# Reading a minibinder interface on an Enterococcus PTS EIIA domain

The starting design was a 65-residue helical minibinder that lay with its second helix against the target, a PTS EIIA type-1 domain-containing protein from Enterococcus.

Target sequence: MFFNKKKKNETIYNPINGTLKELAQVSDPVFSEKMMGDGFAVIPKEGVLYSPVNGTVSSVFPTKHAVGITTKTGLDVLIHIGIDTVELNGAPFEIFVKEGDAVTPETQLATINLPLLAEKEKESDVMIIFTNMDAIKSIDLKITGDSLHATELGTVVTK

Starting binder sequence: LSEEMKETVREGVEQAIKLGLFGLVAANLYALKYADKRGYNISKYAEEIFKTAREIREELLREMQ

This is the structural model for those sequences.
Amino acid sequence: MFFNKKKKNETIYNPINGTLKELAQVSDPVFSEKMMGDGFAVIPKEGVLYSPVNGTVSSVFPTKHAVGITTKTGLDVLIHIGIDTVELNGAPFEIFVKEGDAVTPETQLATINLPLLAEKEKESDVMIIFTNMDAIKSIDLKITGDSLHATELGTVVTK
Amino acid sequence: LSEEMKETVREGVEQAIKLGLFGLVAANLYALKYADKRGYNISKYAEEIFKTAREIREELLREMQ
């Protein structure tokens, strides 16, 4: 038996209690047509957002609606909260992490004020986007139904 | 890209920078969002939009120094 010193499989977890949704069903073509990369979405039922991967925070948008995470396998993940929510200038969001923080599927990234999103007529889809598709060999995710945070959804294999 | 489309992409990248978002992912995101709002076919032109956004981002960041 040998140990692989460079892991190519990245396990992907559901980051937020809610209903899993194929990216193609998101109403914004920038995401649904996979312009920013492949991925999935979750319609949140609760406003506590966790990390979808084990990794390191690579960015926190000053407007608080998005967080970037990079994994040891070299996968770049963008978590984008809602559609057109940059316009709310951070009002619905509280972020608990900063660049350089190590995160796991049990690490809280943010809280989301879901009533405020609804009041502002913003769709609440939380999108998990793999932004460096050229580094990806395959994606195998089970995107079905209601899911709790930290549920394993499948794997992404890097090149 | 047409000159008009390149100007739209620049506006998007400039907005990302104004928000303090200096990374390439944000430049690409706002380039696409601005092009989409203007009715351009972003699916067809995605690679060209990304190339233009990257070039404009590099130009603007150099000008900030």

Along that helix, binder Val25 met target Thr131, Ala26 met Phe61, Leu29 met Met36, and Leu32 rested against Val30, Met35 and Met36. Binder Lys33 formed salt bridges with target Asp28 and Asp84, and binder Asp36 also lay near Asp28. On the flanks, Leu21 in a binder loop touched target Phe61 and Pro62, while Ile42 in the third helix touched target Met35.

However plausible they look, all the structures and binding effects here were computed, not measured.

## 1. Y30S

The Y30S variant came out far behind the starting design in the prediction. Binder Tyr30, on the second helix, had only grazed target His65 and Val86, yet with serine the binder could not be placed reliably. Such light contacts do not explain so large a loss, though the ring may have helped seat the helix.

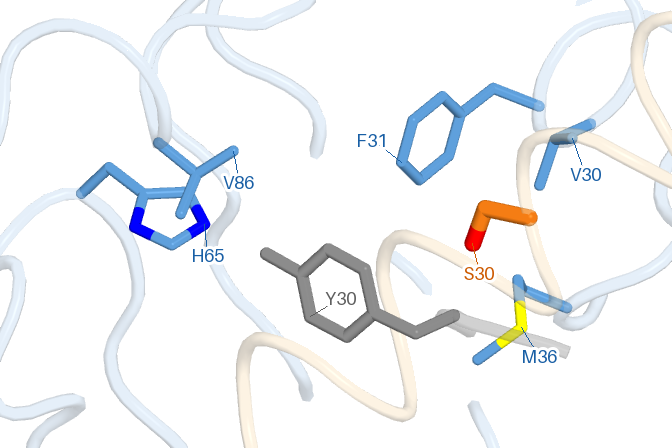
Y30S laid onto the earlier pose, with the old side chain gray, the new one orange, and target Val30, Phe31, Met36, His65 and Val86 blue. The close-ups each come from a single predicted structure, whose polar contacts are dashed; the text follows the consensus of the predictions, so the two can differ.

## 2. L29E

L29E was predicted to be deleterious, so the starting design remained the running best. Binder Leu29 had rested against target Met36 from the middle of the second helix, and the glutamate variant had no dependable binding orientation. The likely cost was placing a carboxylate on a nonpolar surface, where it would lose contact with water.

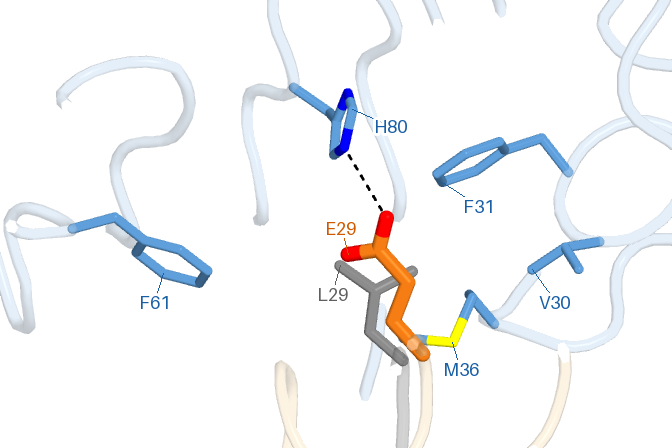
L29E with target Val30, Phe31, Met36, Phe61 and His80.

## 3. K33Y

With K33Y, predicted affinity was far higher, and this variant became the running best. Binder Lys33 had touched target Val30 and paired with Asp28 and Asp84. Tyrosine instead hydrogen-bonded to target His65 and His80 and leaned against Val86, while binder Ala46 gained contact with target Met35. A ring with a polar tip apparently suited this mixed surface well enough to outweigh the lost salt bridges.

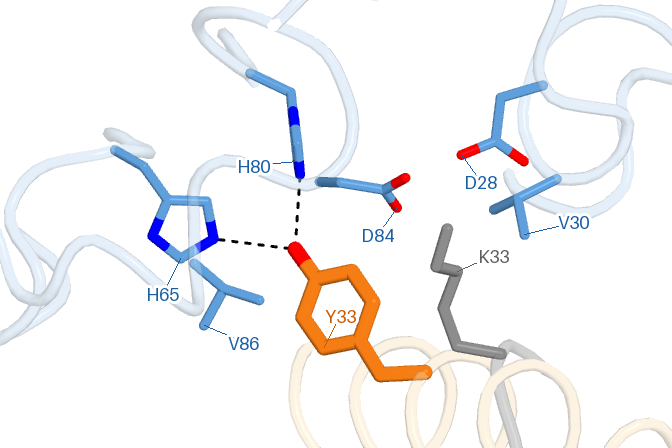
K33Y with target Asp28, Val30, His65, His80, Asp84 and Val86.

## 4. Y30H

The predicted effect of Y30H, made on the K33Y design, was strongly negative. In that running best, binder Tyr30 lay against target Phe61 and Val86, but histidine left the binder's placement uncertain. Although aromatic, histidine is smaller and more polar than tyrosine, and it probably covered these hydrophobic residues poorly.

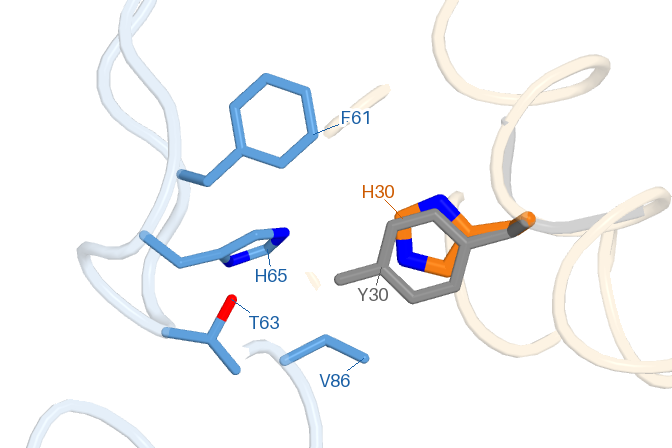
Y30H laid onto the earlier pose, with target Phe61, Thr63, His65 and Val86.

## 5. V25K

V25K fell far behind the running best in the prediction. Binder Val25, early in the second helix, had sat against target Thr131. Lysine found no lasting partner, and the binder adopted a different pose. A long, charged side chain was presumably hard to accommodate where a compact, nonpolar one had fitted.

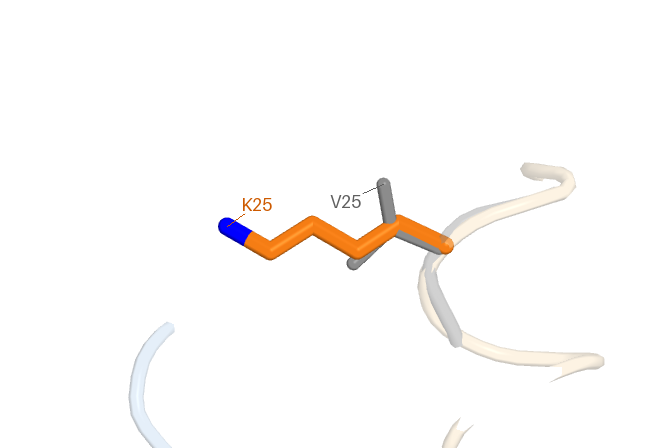
V25K with the old binder laid onto the new pose and no target residue close enough to draw.

## 6. T8V

T8V was predicted to be neutral and was not carried forward. Position 8 lay in the binder's first helix, where neither threonine nor valine kept in contact with the target. Exchanging a hydroxyl for a methyl preserved the branched shape and apparently mattered little away from the interface.

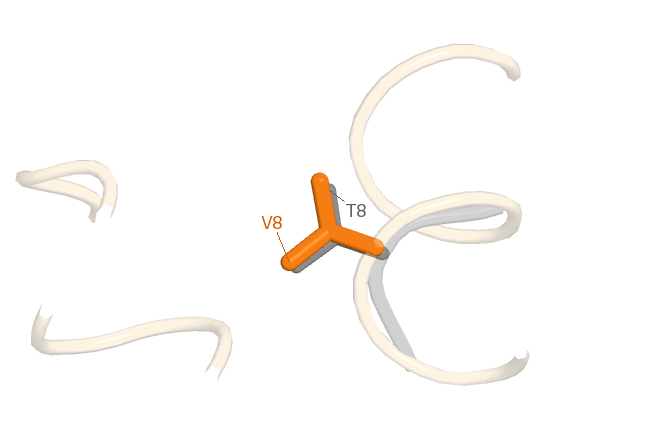
T8V, with no target residue near enough to be shown.

## 7. Y33M

Predicted affinity was much lower with Y33M. Methionine still touched target Val86, but the hydrogen bonds from binder Tyr33 to target His65 and His80 disappeared, and binder Tyr30 lost its own contact with Val86. Hydrophobic contact alone therefore seemed insufficient at position 33. The substitution removed both the hydroxyl and the rigid ring, so their contributions could not be separated.

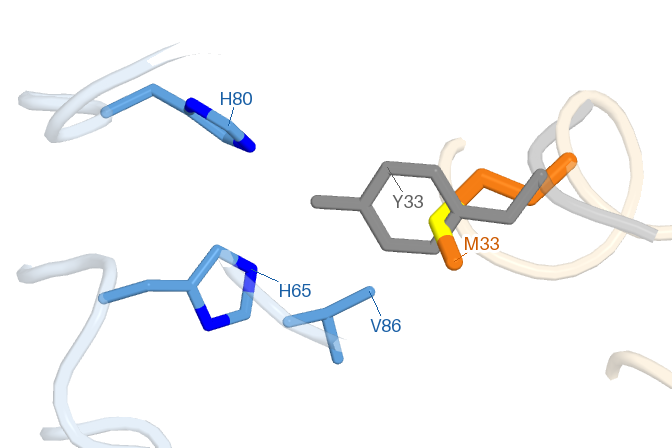
Y33M with target His65, His80 and Val86.

## 8. A26S

A26S had a large negative predicted effect on the K33Y design. The methyl group of binder Ala26, on the second helix, had rested on target Phe61, and the serine variant gave no trustworthy model of the complex. A hydroxyl is a poorer partner for a phenyl ring, and this particular design may have had little margin for weakening that contact.

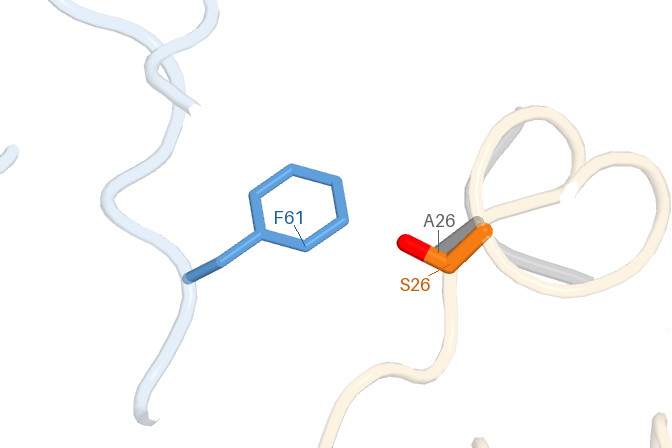
A26S beside target Phe61.

## 9. L29W

The L29W variant came out behind in the prediction. Binder Leu29 had contacted target Met36 and Phe61, whereas tryptophan reached His65, His80 and Val86 and hydrogen-bonded to His80. Meanwhile, binder Tyr33 lost its hydrogen bonds to the histidines, and binder Tyr30 lost contact with Val86. The large indole seemed to compete with its own neighbours for the same surface.

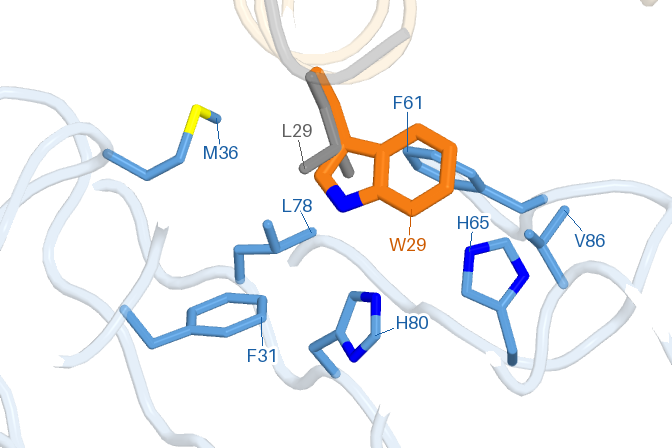
L29W with target residues including Met36, Phe61, His65, His80 and Val86.

## 10. N28W

N28W was predicted to be strongly deleterious. Binder Asn28, on the second helix, had lain against target Met36, and with tryptophan no convincing bound arrangement emerged. Aromatic rings often pair well with methionine, so the more likely problem was a lack of room for the indole.

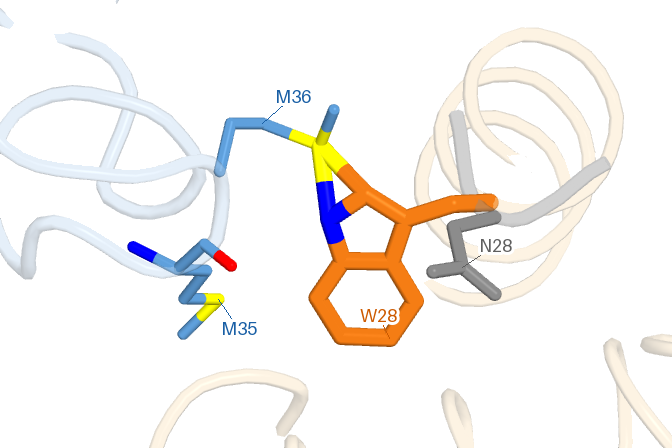
N28W with target Met35 and Met36.

## 11. L19W

L19W lowered predicted affinity sharply. Binder Leu19, in the first helix, had touched target Pro62, and tryptophan extended that contact to Thr63 and Val86. However, binder Tyr33 lost its hydrogen bond to target His65. Added bulk may have disturbed the seating of the second helix, although the contacts only partly explain the size of the drop.

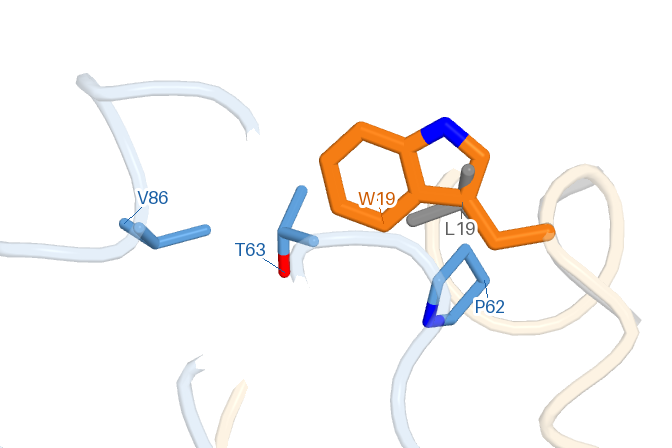
L19W with target Pro62, Thr63 and Val86.

## 12. D36K

D36K came out far ahead in the prediction and joined K33Y in the running best. Binder Asp36, late in the second helix, had held a negative charge close to target Asp28 and Asp84. Lysine lay along Asp28 and formed salt bridges with both, so the gain probably came from turning repulsion into attraction.

Nearby contacts also shifted. Binder Leu29 reached target His80, and binder Tyr33 exchanged its histidine hydrogen bonds for packing and a hydrogen bond with target Glu87.

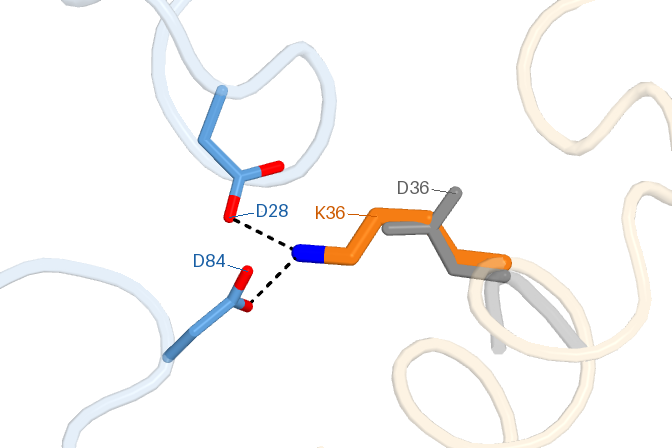
D36K with target Asp28 and Asp84.

## 13. A26S

On the running best that now carried Lys36, A26S was predicted to be neutral and was not kept. Serine only brushed target Phe61, where alanine had sat more closely. Binder Tyr33 switched from target Glu87 back to His65 and His80, and binder Leu29 lost contact with His80. The same substitution had been very costly earlier, which suggests that the new salt bridges helped the interface tolerate a weaker contact here.

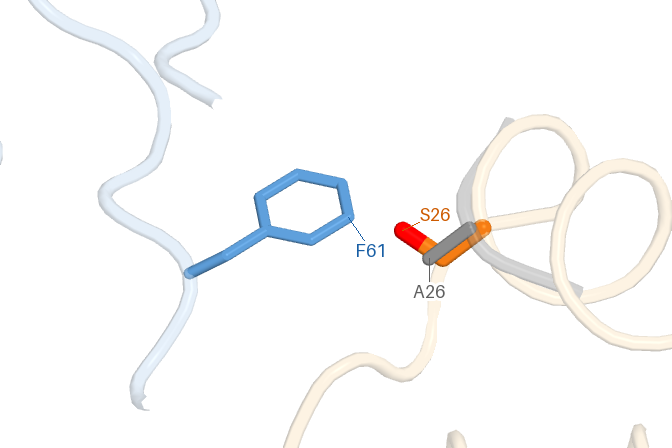
A26S in the Lys36 design, beside target Phe61.

## 14. Y30I

The predicted effect of Y30I was strongly negative. Binder Tyr30 had covered target Phe61 and Val86, and with isoleucine the binding geometry became unreliable, even with Lys36 present. Hydrophobicity alone was apparently not enough, since a branched aliphatic side chain lacks the reach and flat face of the ring.

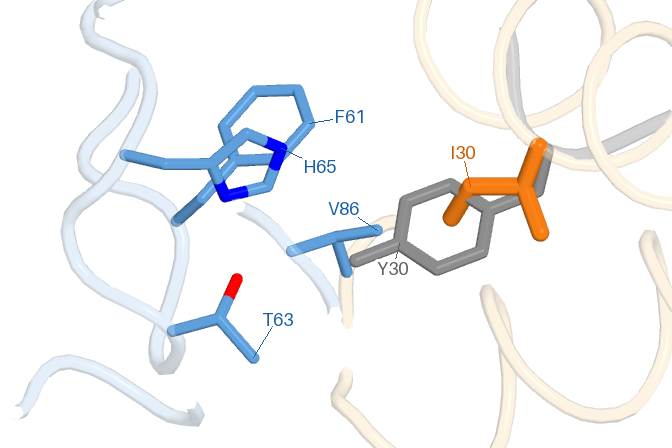
Y30I laid onto the earlier pose, with target Phe61, Thr63, His65 and Val86.

## 15. Y30F

Y30F left predicted affinity about the same, and the running best retained tyrosine. Phenylalanine preserved the contacts with target Phe61 and Val86, so the hydroxyl appeared dispensable. Taken with the serine, histidine and isoleucine variants, this pointed to the six-membered aromatic ring as the useful feature at binder position 30.

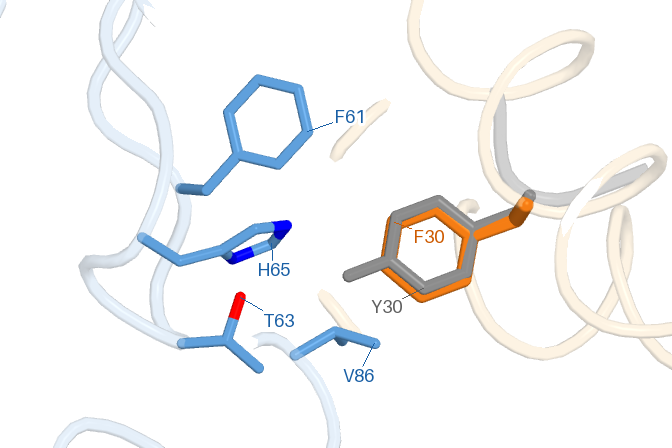
Y30F with target Phe61, Thr63, His65 and Val86.

## 16. I42A

I42A finished far behind in the prediction. Binder Ile42 had reached target Met35 from the third helix. Alanine made no lasting contact, and binder Leu32 also lost its hold on Met35. Elsewhere, binder Leu29 gained target Leu78, Tyr30 hydrogen-bonded to target Thr63, and Tyr33 traded target Glu87 for His65. These rearrangements apparently could not make up for uncovering the methionine.

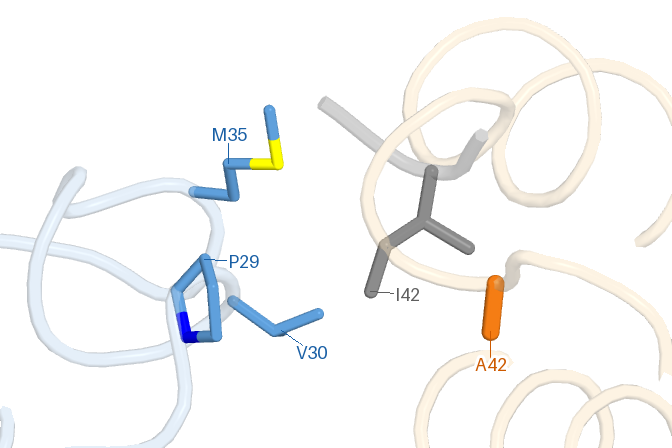
I42A with target Pro29, Val30 and Met35.

## 17. K36N

K36N was predicted to be highly deleterious. The salt bridges from binder Lys36 to target Asp28 and Asp84 vanished, and asparagine only skimmed Asp28 and Pro29. Binder Leu29 also lost target His80, and binder Phe50 lost target Met36. Because a neutral residue did so poorly, lysine probably contributed real attraction and reach beyond simply removing the original negative charge.

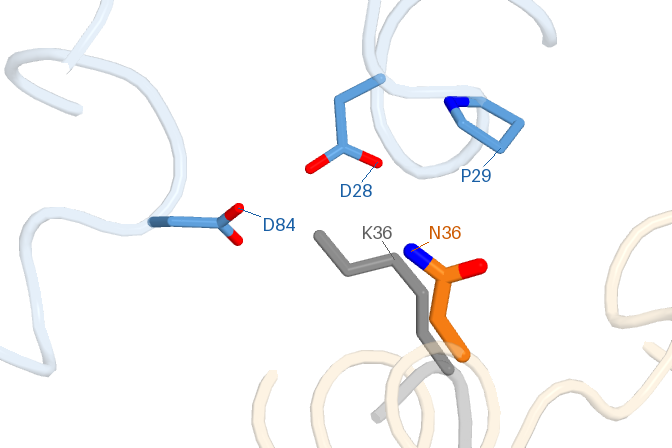
K36N with target Asp28, Pro29 and Asp84.

## 18. F50K

F50K was predicted to be beneficial and became the running best. Binder Phe50, in the third helix, had rested against target Met35 and Met36, whereas lysine hydrogen-bonded to the backbone of Met35. A flexible donor may have suited this target loop better than a bulky ring, as loops often leave backbone carbonyls available.

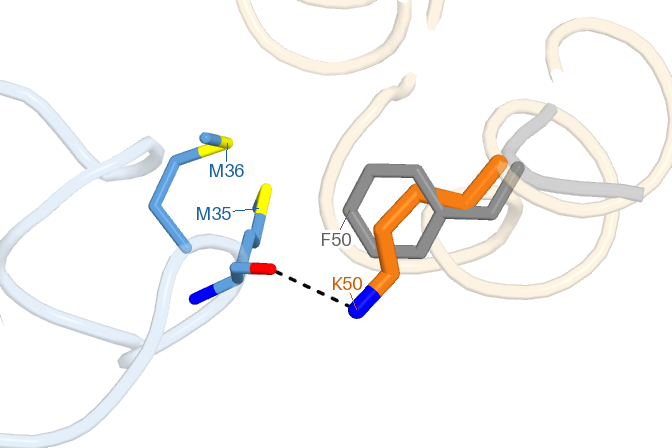
F50K with target Met35 and Met36.

## The overall best design

The best design combined K33Y, D36K and F50K. It came out far ahead of the start in the prediction, with a confidently modelled interface.

Final binder sequence: LSEEMKETVREGVEQAIKLGLFGLVAANLYALYYAKKRGYNISKYAEEIKKTAREIREELLREMQ

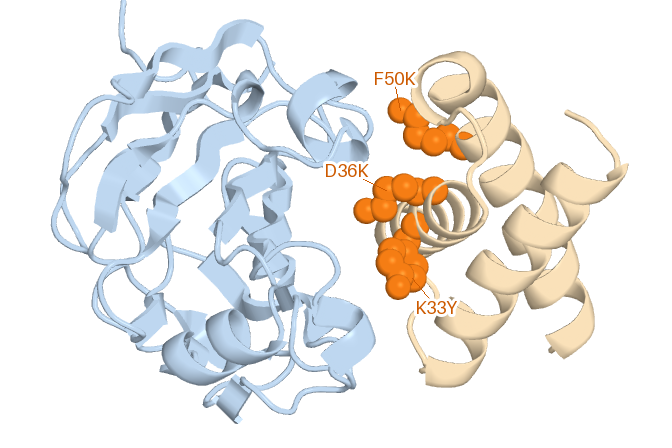
The whole final complex, with the target pale blue, the binder pale orange, and the side chains changed by K33Y, D36K and F50K as orange spheres.

## What this target wants from a binder

The predictions favored a helix with a mostly nonpolar face and a few well-placed polar groups. Binder position 36 did best with a long, positive side chain facing target Asp28 and Asp84. Position 33 favored tyrosine, which could lie against target Val86 while hydrogen-bonding to either the histidines or Glu87. Position 30 needed a tyrosine or phenylalanine ring over target Phe61 and Val86.

Around these, the predictions favored keeping binder Val25 against target Leu78 and Thr131, Leu29 against Met36, Phe61 and His80, and Ile42 against Pro29 and Met35. Lysine at binder position 50 supplied a hydrogen bond to the target backbone. Alanine was the safer choice at position 26, where tolerance of serine depended on the rest of the design.

The changes to avoid, as modelled, were burying charge at binder positions 25 or 29, leaving an acidic or short neutral residue at 36, trimming position 42, and placing tryptophan at 19, 28 or 29. At 19 and 29, the larger side chain touched more of the target yet lowered predicted affinity, so a substitution is best judged together with what happens to its neighbours.